# Fitting a nanobody to a Streptomyces SH3b domain

A tryptophan lies on one of the strands of this binding site, in company with tyrosines, aliphatic side chains and a few charged residues. The target is an SH3b domain-containing protein from Streptomyces, and the binder is a nanobody. All structures and outcomes here are computed predictions, untested by experiment.

Target sequence: MSIRKAAAALVATAALTLGALATTPSLAAADSEGQKAQAAPAAPAGQANPYPYRGKVLGNSVVYKRAKPTTRSDILGWADSGTIVRIQCKVIGQNVLGNNRWYRVPVRGGGYGYMSARYVLNLDRIPFCRP

Starting nanobody: QLQLQESGPGLVKPSETLSLTCTVSGGSVSSGLYLWGWIRQPPGKGLEWIGHIIASGSARYNPSLENRVTISVDTSKNQFSLKLSSVTAADTAVYYCARGVPVDPIILRVKYDYRGQGTLVTVSS

Here is the predicted structure of the unmutated complex.
Amino acid sequence: MSIRKAAAALVATAALTLGALATTPSLAAADSEGQKAQAAPAAPAGQANPYPYRGKVLGNSVVYKRAKPTTRSDILGWADSGTIVRIQCKVIGQNVLGNNRWYRVPVRGGGYGYMSARYVLNLDRIPFCRP
Amino acid sequence: QLQLQESGPGLVKPSETLSLTCTVSGGSVSSGLYLWGWIRQPPGKGLEWIGHIIASGSARYNPSLENRVTISVDTSKNQFSLKLSSVTAADTAVYYCARGVPVDPIILRVKYDYRGQGTLVTVSS
């Protein structure tokens, strides 16, 4: 059962009118660019994988996928805490609690969106997206 | 002048499907900045969140109802809808559609800033 989904539902459906300040998870997920490069698991020969890298969604909350690497862009979906998301690359975008990295991830129906790296622990070294 | 208007039958027989539509005017269900939600209030009880949907069709539901609830969006009609299957007398309530705004820019937590007038749905033989 999604604990954060239920908590958000209670805020939205309870007699509480609004304005509860969201509690951010304590983990400031910084991009781990300083880690030694690990050999990526060998991809099966002949496969093209546009999202070869992995990240784990942190905390106990559901995290938005945004159309641009900002919180002022369209919501394209979300990912539940504790799940593994697939990542193509990272970009510099809006600073979120000290972290300006955003991961390009797939969205429902095709295409991609962006998740703040503040709430995603990279499990692989993630390159910057090419211009 | 955003307005939300619920429509649908006010009387539903037990075991059947409750079906409601919300028509949005003065705004667009296609907006990616908002979530479109359903909330109900059983007689003498507090508000209960049913679920919400975004323009892409992704939906999230109250776990207590998720086995029986479907929310959908029809951008061509500027509407979103609720279906609740296998209803019982416990599903008698005033049903509201609402526009949701994220209160946290990253974490899914929603404030409903506009709401329809509500429609009473009675489940009775």

Numbering is sequential along each chain, without an antibody scheme. Initially, the binder's CDR3 residues I106 and L108 form backbone hydrogen bonds with target Y64 and V62. In CDR2, I54, S58 and R60 rest against target W78, and R60 forms a salt bridge with target D80. In CDR1, G32 bonds to the backbone of target I75.

Each variant is made from, and compared with, the parent sequence, meaning the best design so far. Replacements are always in the binder.

## R109->T

Is R109->T likely to reinforce the interaction with the target?

Prediction: No, it is likely left about as is, and the parent sequence stays. This CDR3 arginine only grazes target Y64, and threonine only grazes target T13. The binder shifts, losing backbone bonds to target R66 and Y64 but gaining packing on S73 and I75, which may compensate.

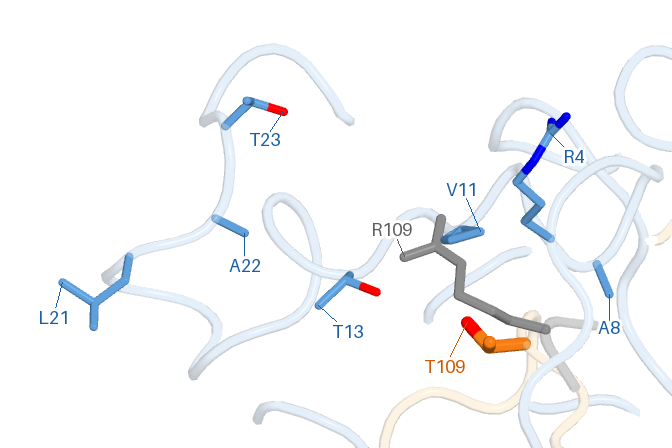
R109->T, with the old side chain gray, the new one orange, and target residues including V11 and T13 blue. Each close-up shows one of several predicted models, with close polar atoms joined by dashes; the discussion ignores those that don't recur across predictions.

## G32->H/P105->G/V110->A/Y112->N

How does G32->H/P105->G/V110->A/Y112->N alter the interaction?

Prediction: It is diminished. In CDR1, H32 keeps the bond to target I75 and adds packing on D74. In CDR3, G105 loses proline's contacts with target R66 and T71, while A110 and N112 give up only faint ones. Glycine may loosen the loop, though its effect is not isolated.

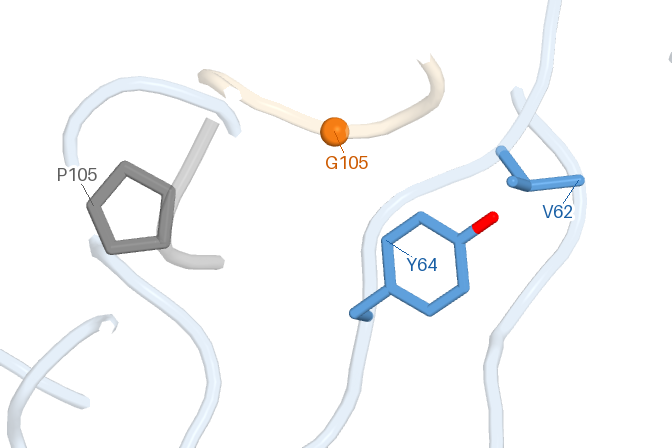
P105->G near target V62 and Y64, with the old binder laid onto the new pose.

## L33->K

Would L33->K be worth keeping for binding purposes?

Prediction: Yes, modelled binding improves, and K33 joins the parent sequence. This CDR1 leucine brushes target R72, S73 and D74, whereas lysine brushes only D74. A positive charge near that aspartate plausibly helps. The pose also shifts, bringing binder P102 against target I75 and breaking the bond from binder S56 to target R108.

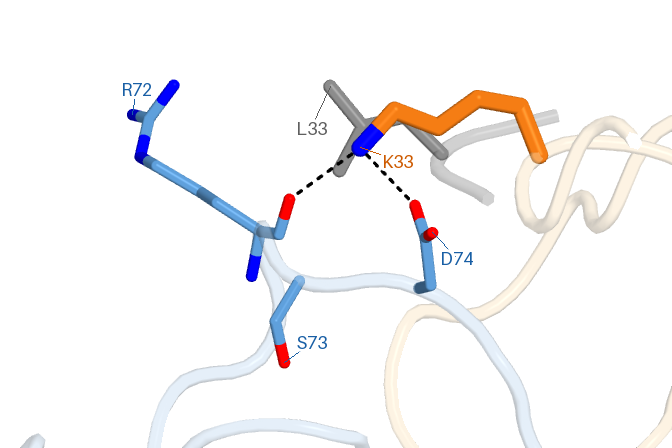
L33->K beside target R72, S73 and D74.

## D104->N/K111->P

With D104->N/K111->P, does the binder become less sticky toward the target?

Prediction: Yes, it is expected to be less sticky. Both positions are in CDR3, where 104 touches the target only lightly and 111 makes no lasting contact, before or after. Binder P105 and I106 nevertheless lose their backbone bonds to target R66 and Y64, suggesting an indirect effect on loop shape.

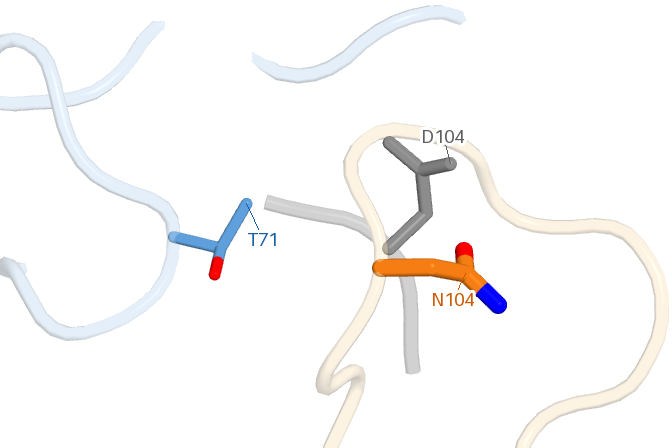
D104->N near target T71, with the old binder laid onto the new pose.

## G57->L/R60->T/L108->I/Y112->H

Would G57->L/R60->T/L108->I/Y112->H strengthen the binder's grip?

Prediction: No, the modelled grip weakens greatly, and the binder cannot be placed reliably. In the parent sequence, G57 and Y112 have little or no contact, but R60 pairs with target D80 and L108 nestles among target V62, Y64 and W78. Losing that charge and reshaping the leucine are plausible causes.

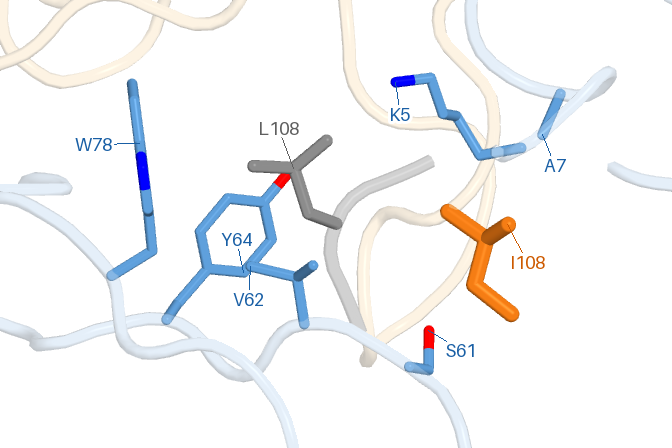
L108->I laid onto the earlier design's pose, near target V62, Y64 and W78.

## L35->K/Y61->F/V103->Y/I106->N

Is L35->K/Y61->F/V103->Y/I106->N likely to reinforce the interaction?

Prediction: No, it is likely undermined severely, with no dependable pose. Binder L35, Y61 and V103 have at most faint contacts beforehand, whereas I106 sits against target T71, V96 and Y119. Polar asparagine probably suits that largely nonpolar patch poorly, although the other replacements may contribute.

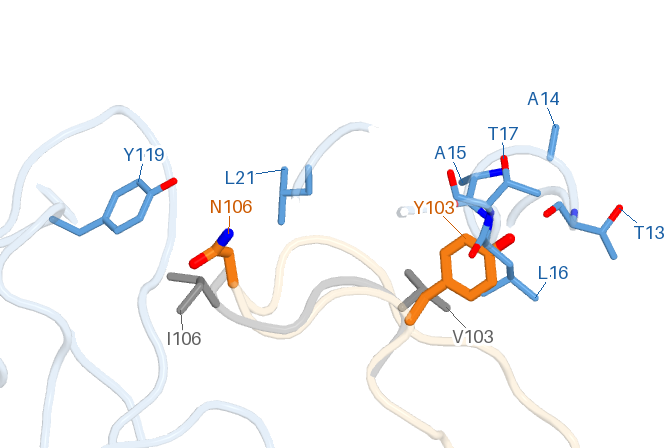
I106->N/V103->Y laid onto the earlier design's pose, with target residues including L16, L21 and Y119.

## L35->F/K111->R

What does L35->F/K111->R do to the interaction?

Prediction: It is greatly enhanced, and both replacements enter the parent sequence. In CDR1, L35 hardly reaches target W78, but F35 lies against target Y64 and I75. Binder S56 also gains packing on target L76. Position 111 makes no steady contact either way, so the broad aromatic ring is the likelier cause, though it is not tested alone.

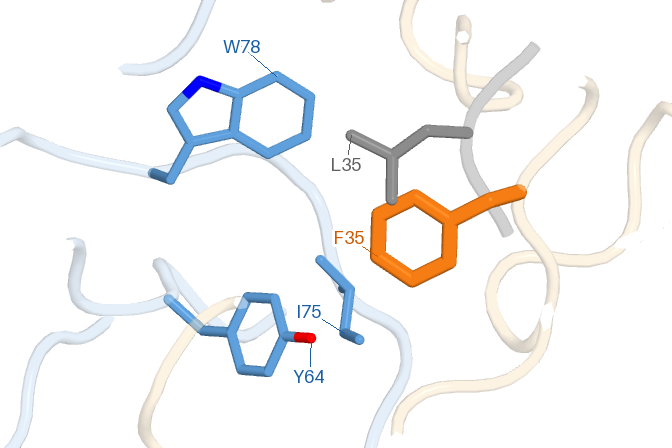
L35->F among target Y64, I75 and W78.

## G32->L/R60->F/L108->Y/Y112->W

If G32->L/R60->F/L108->Y/Y112->W were adopted, would it be worth keeping?

Prediction: No, computed binding declines sharply. Binder L32 meets target D74 but loses the backbone bond to I75. Binder F60 still covers target V62 and W78 but cannot form the D80 salt bridge. Binder Y108 loses touch with target W78, and position 112 stays out of contact. Any of these losses could matter.

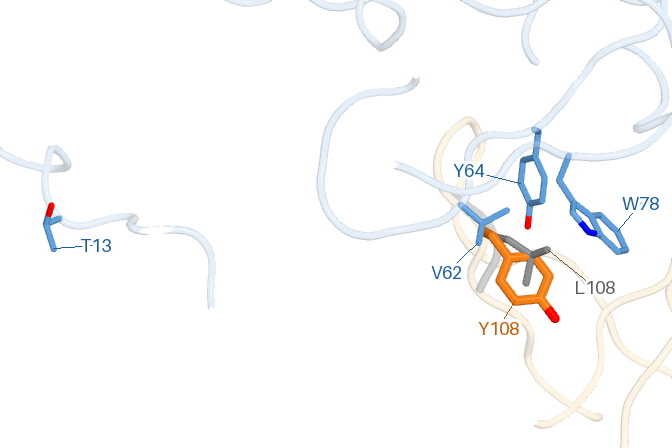
L108->Y with target V62, Y64 and W78.

## G32->A/R60->N/L108->F/V110->I

Does G32->A/R60->N/L108->F/V110->I make the binder less sticky?

Prediction: Yes, far less sticky in the model, which finds no trustworthy pose. Binder V110 has no steady contact to lose, but G32, R60 and L108 all engage the target. Asparagine lacks the charge to pair with target D80, and phenylalanine may fit poorly in leucine's place.

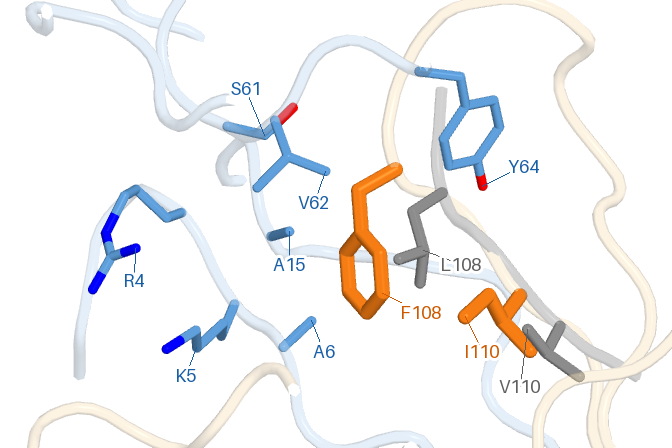
L108->F/V110->I with target residues including S61, V62 and Y64.

## K33->I/F35->L/I107->A/R109->T

Would K33->I/F35->L/I107->A/R109->T tighten the grip on the target?

Prediction: No, the computed grip is much weaker. Binder I33 rests on target S73 and offers no charge to D74, while L35 still reaches target Y64 and I75. In CDR3, the small A107 loses packing on target S61, and T109 loses a faint touch on target Y64. The salt bridge from binder R60 to target D80 also breaks, so several losses probably add up.

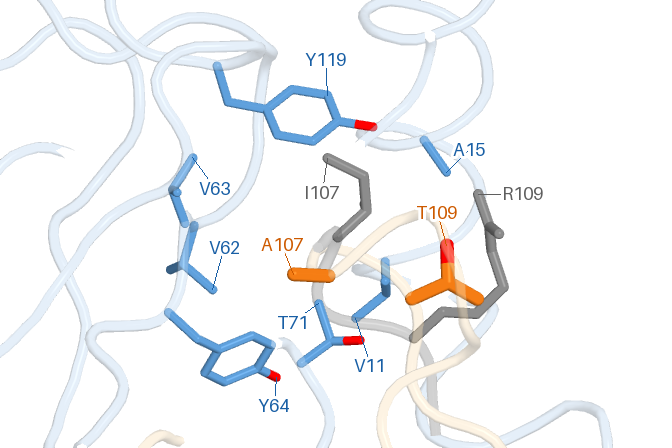
I107->A/R109->T with target residues including Y64, T71 and Y119.

## F35->L/P105->D/I106->V/L108->V

Is the interaction likely to be reinforced by F35->L/P105->D/I106->V/L108->V?

Prediction: No, it is likely undermined badly. The edited CDR3 residues keep their backbone bonds, and V108 keeps leucine's partners. However, binder L35 no longer packs against target Y64, and both D105 and V106 come away from target T71. Hydrogen bonds alone seem insufficient when nonpolar side chains shrink or turn polar.

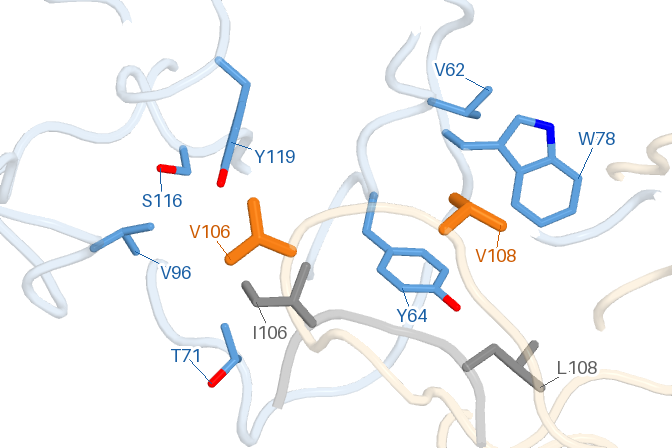
I106->V/L108->V with target V62, Y64, T71, W78, V96 and Y119.

## Y34->L/I54->V/V103->L/R109->K

How does Y34->L/I54->V/V103->L/R109->K change the interaction?

Prediction: It is enhanced, and all four replacements pass into the parent sequence. Positions 34 in CDR1 and 103 in CDR3 have no steady contact, and 109 still skims target Y64. Binder V54 keeps target W78 but gives up I75 and L76, and binder P102 loses packing too. The contacts do not explain this gain.

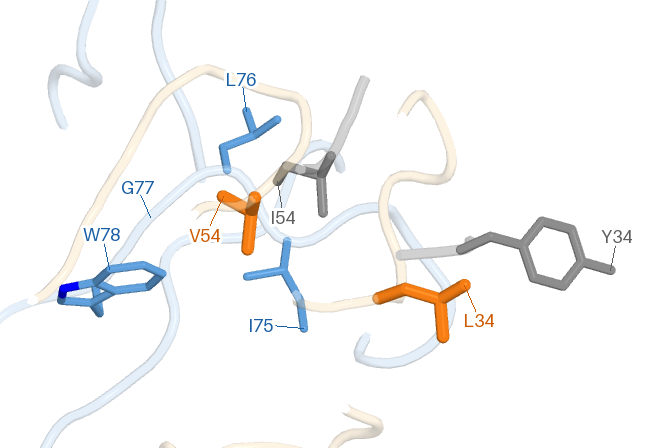
I54->V/Y34->L with target I75, L76, G77 and W78.

## P102->L/I107->W

Would P102->L/I107->W be worth adopting for binding?

Prediction: No, modelled binding falls steeply. In CDR3, L102 packs against target Y64, which proline only brushes. W107 keeps target S61 and Y119 and adds G59, V63 and a backbone bond to Y64. Yet binder I106 leaves target T71. Extra bulk or the loss of proline may distort the loop despite the added contacts.

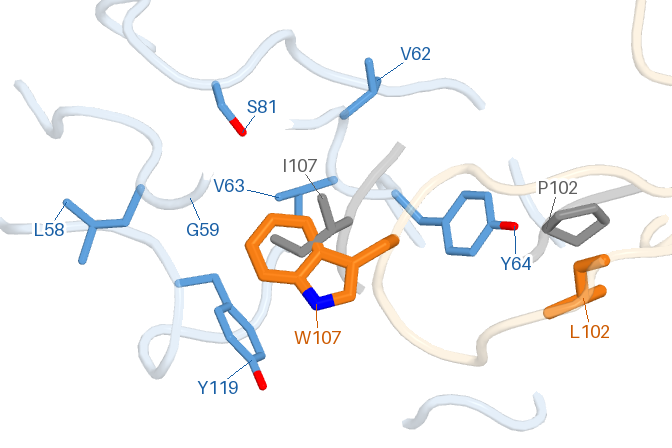
I107->W/P102->L with target residues including G59, V63, Y64 and Y119.

## Y112->F

With Y112->F, is the binder less sticky toward the target?

Prediction: No, it is expected to be about equally sticky, and the parent sequence keeps tyrosine. Neither ring at this CDR3 position touches the target steadily, which probably explains why the hydroxyl matters little.

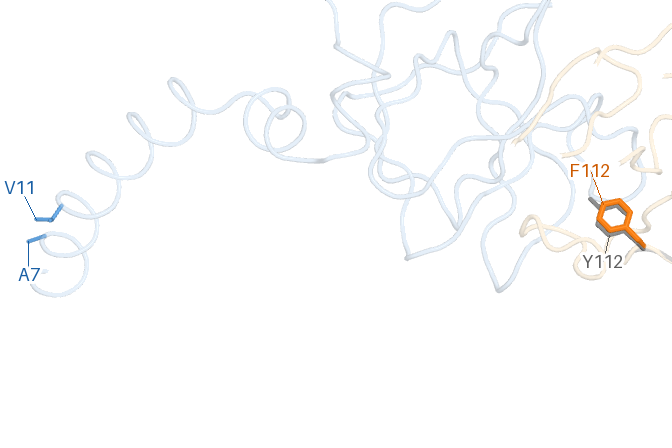
Y112->F with target A7 and V11.

## V54->I/R111->K

Would V54->I/R111->K strengthen the binder's hold?

Prediction: No, computed binding stays roughly where it was, and the parent sequence stands. Both replacements restore starting residues. Binder I54 regains target I75 and L76, while position 111 remains out of contact. This suggests that the earlier gains owe little to V54 or R111.

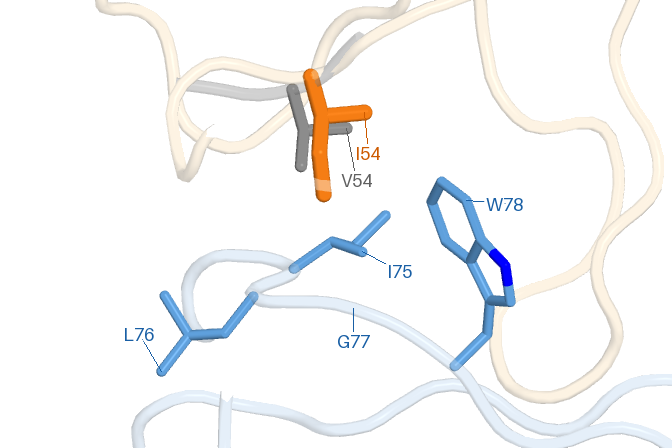
V54->I beside target I75, L76, G77 and W78.

## G32->F/V54->Y

Is G32->F/V54->Y likely to reinforce the interaction?

Prediction: No, it is likely undermined heavily. Binder F32 trades the backbone bond with target I75 for packing on D74. Binder Y54 keeps target W78 and bonds to the I75 backbone, but binder F35 and S56 lose their packing on target I75 and L76. The new rings may crowd this stretch.

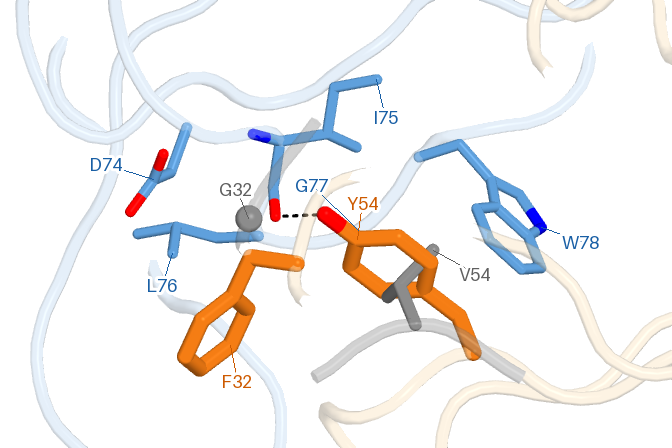
V54->Y/G32->F along target D74, I75, L76, G77 and W78.

## The resulting nanobody

The best design carries L33->K/Y34->L/L35->F/I54->V/V103->L/R109->K/K111->R. It is predicted to bind far better than the start, with a confidently modelled interface.

Final sequence: QLQLQESGPGLVKPSETLSLTCTVSGGSVSSGKLFWGWIRQPPGKGLEWIGHIVASGSARYNPSLENRVTISVDTSKNQFSLKLSSVTAADTAVYYCARGVPLDPIILKVRYDYRGQGTLVTVSS

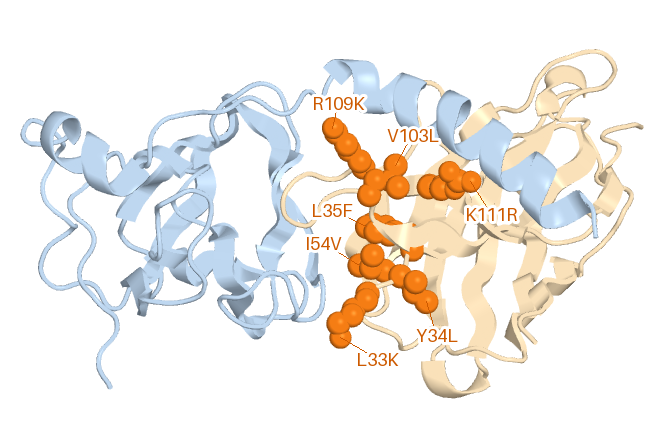
The final complex, with the target pale blue, the binder pale orange, and side chains that differ from the start as orange spheres.

## What does this target want from a binder?

The predictions favor a CDR3 whose backbone bonds to target V62, Y64 and R66, with proline at binder position 105 and medium-sized aliphatic side chains at I106, I107 and L108. These cover target S61, V62, Y64, T71, W78, V96 and Y119.

In CDR1, they favor G32 bonded to target I75, an aromatic F35 against target Y64 and I75, and a positive K33, which forms a salt bridge with target D74 in the final model. In CDR2, they favor valine or isoleucine at 54 against target W78, and R60 paired with target D80.

They disfavor bulk at binder positions 32 and 54, loss of the charge at 60, and smaller, polar or aromatic replacements within 105 to 108. These warnings come from combined replacements, so each is an inference about the individual position.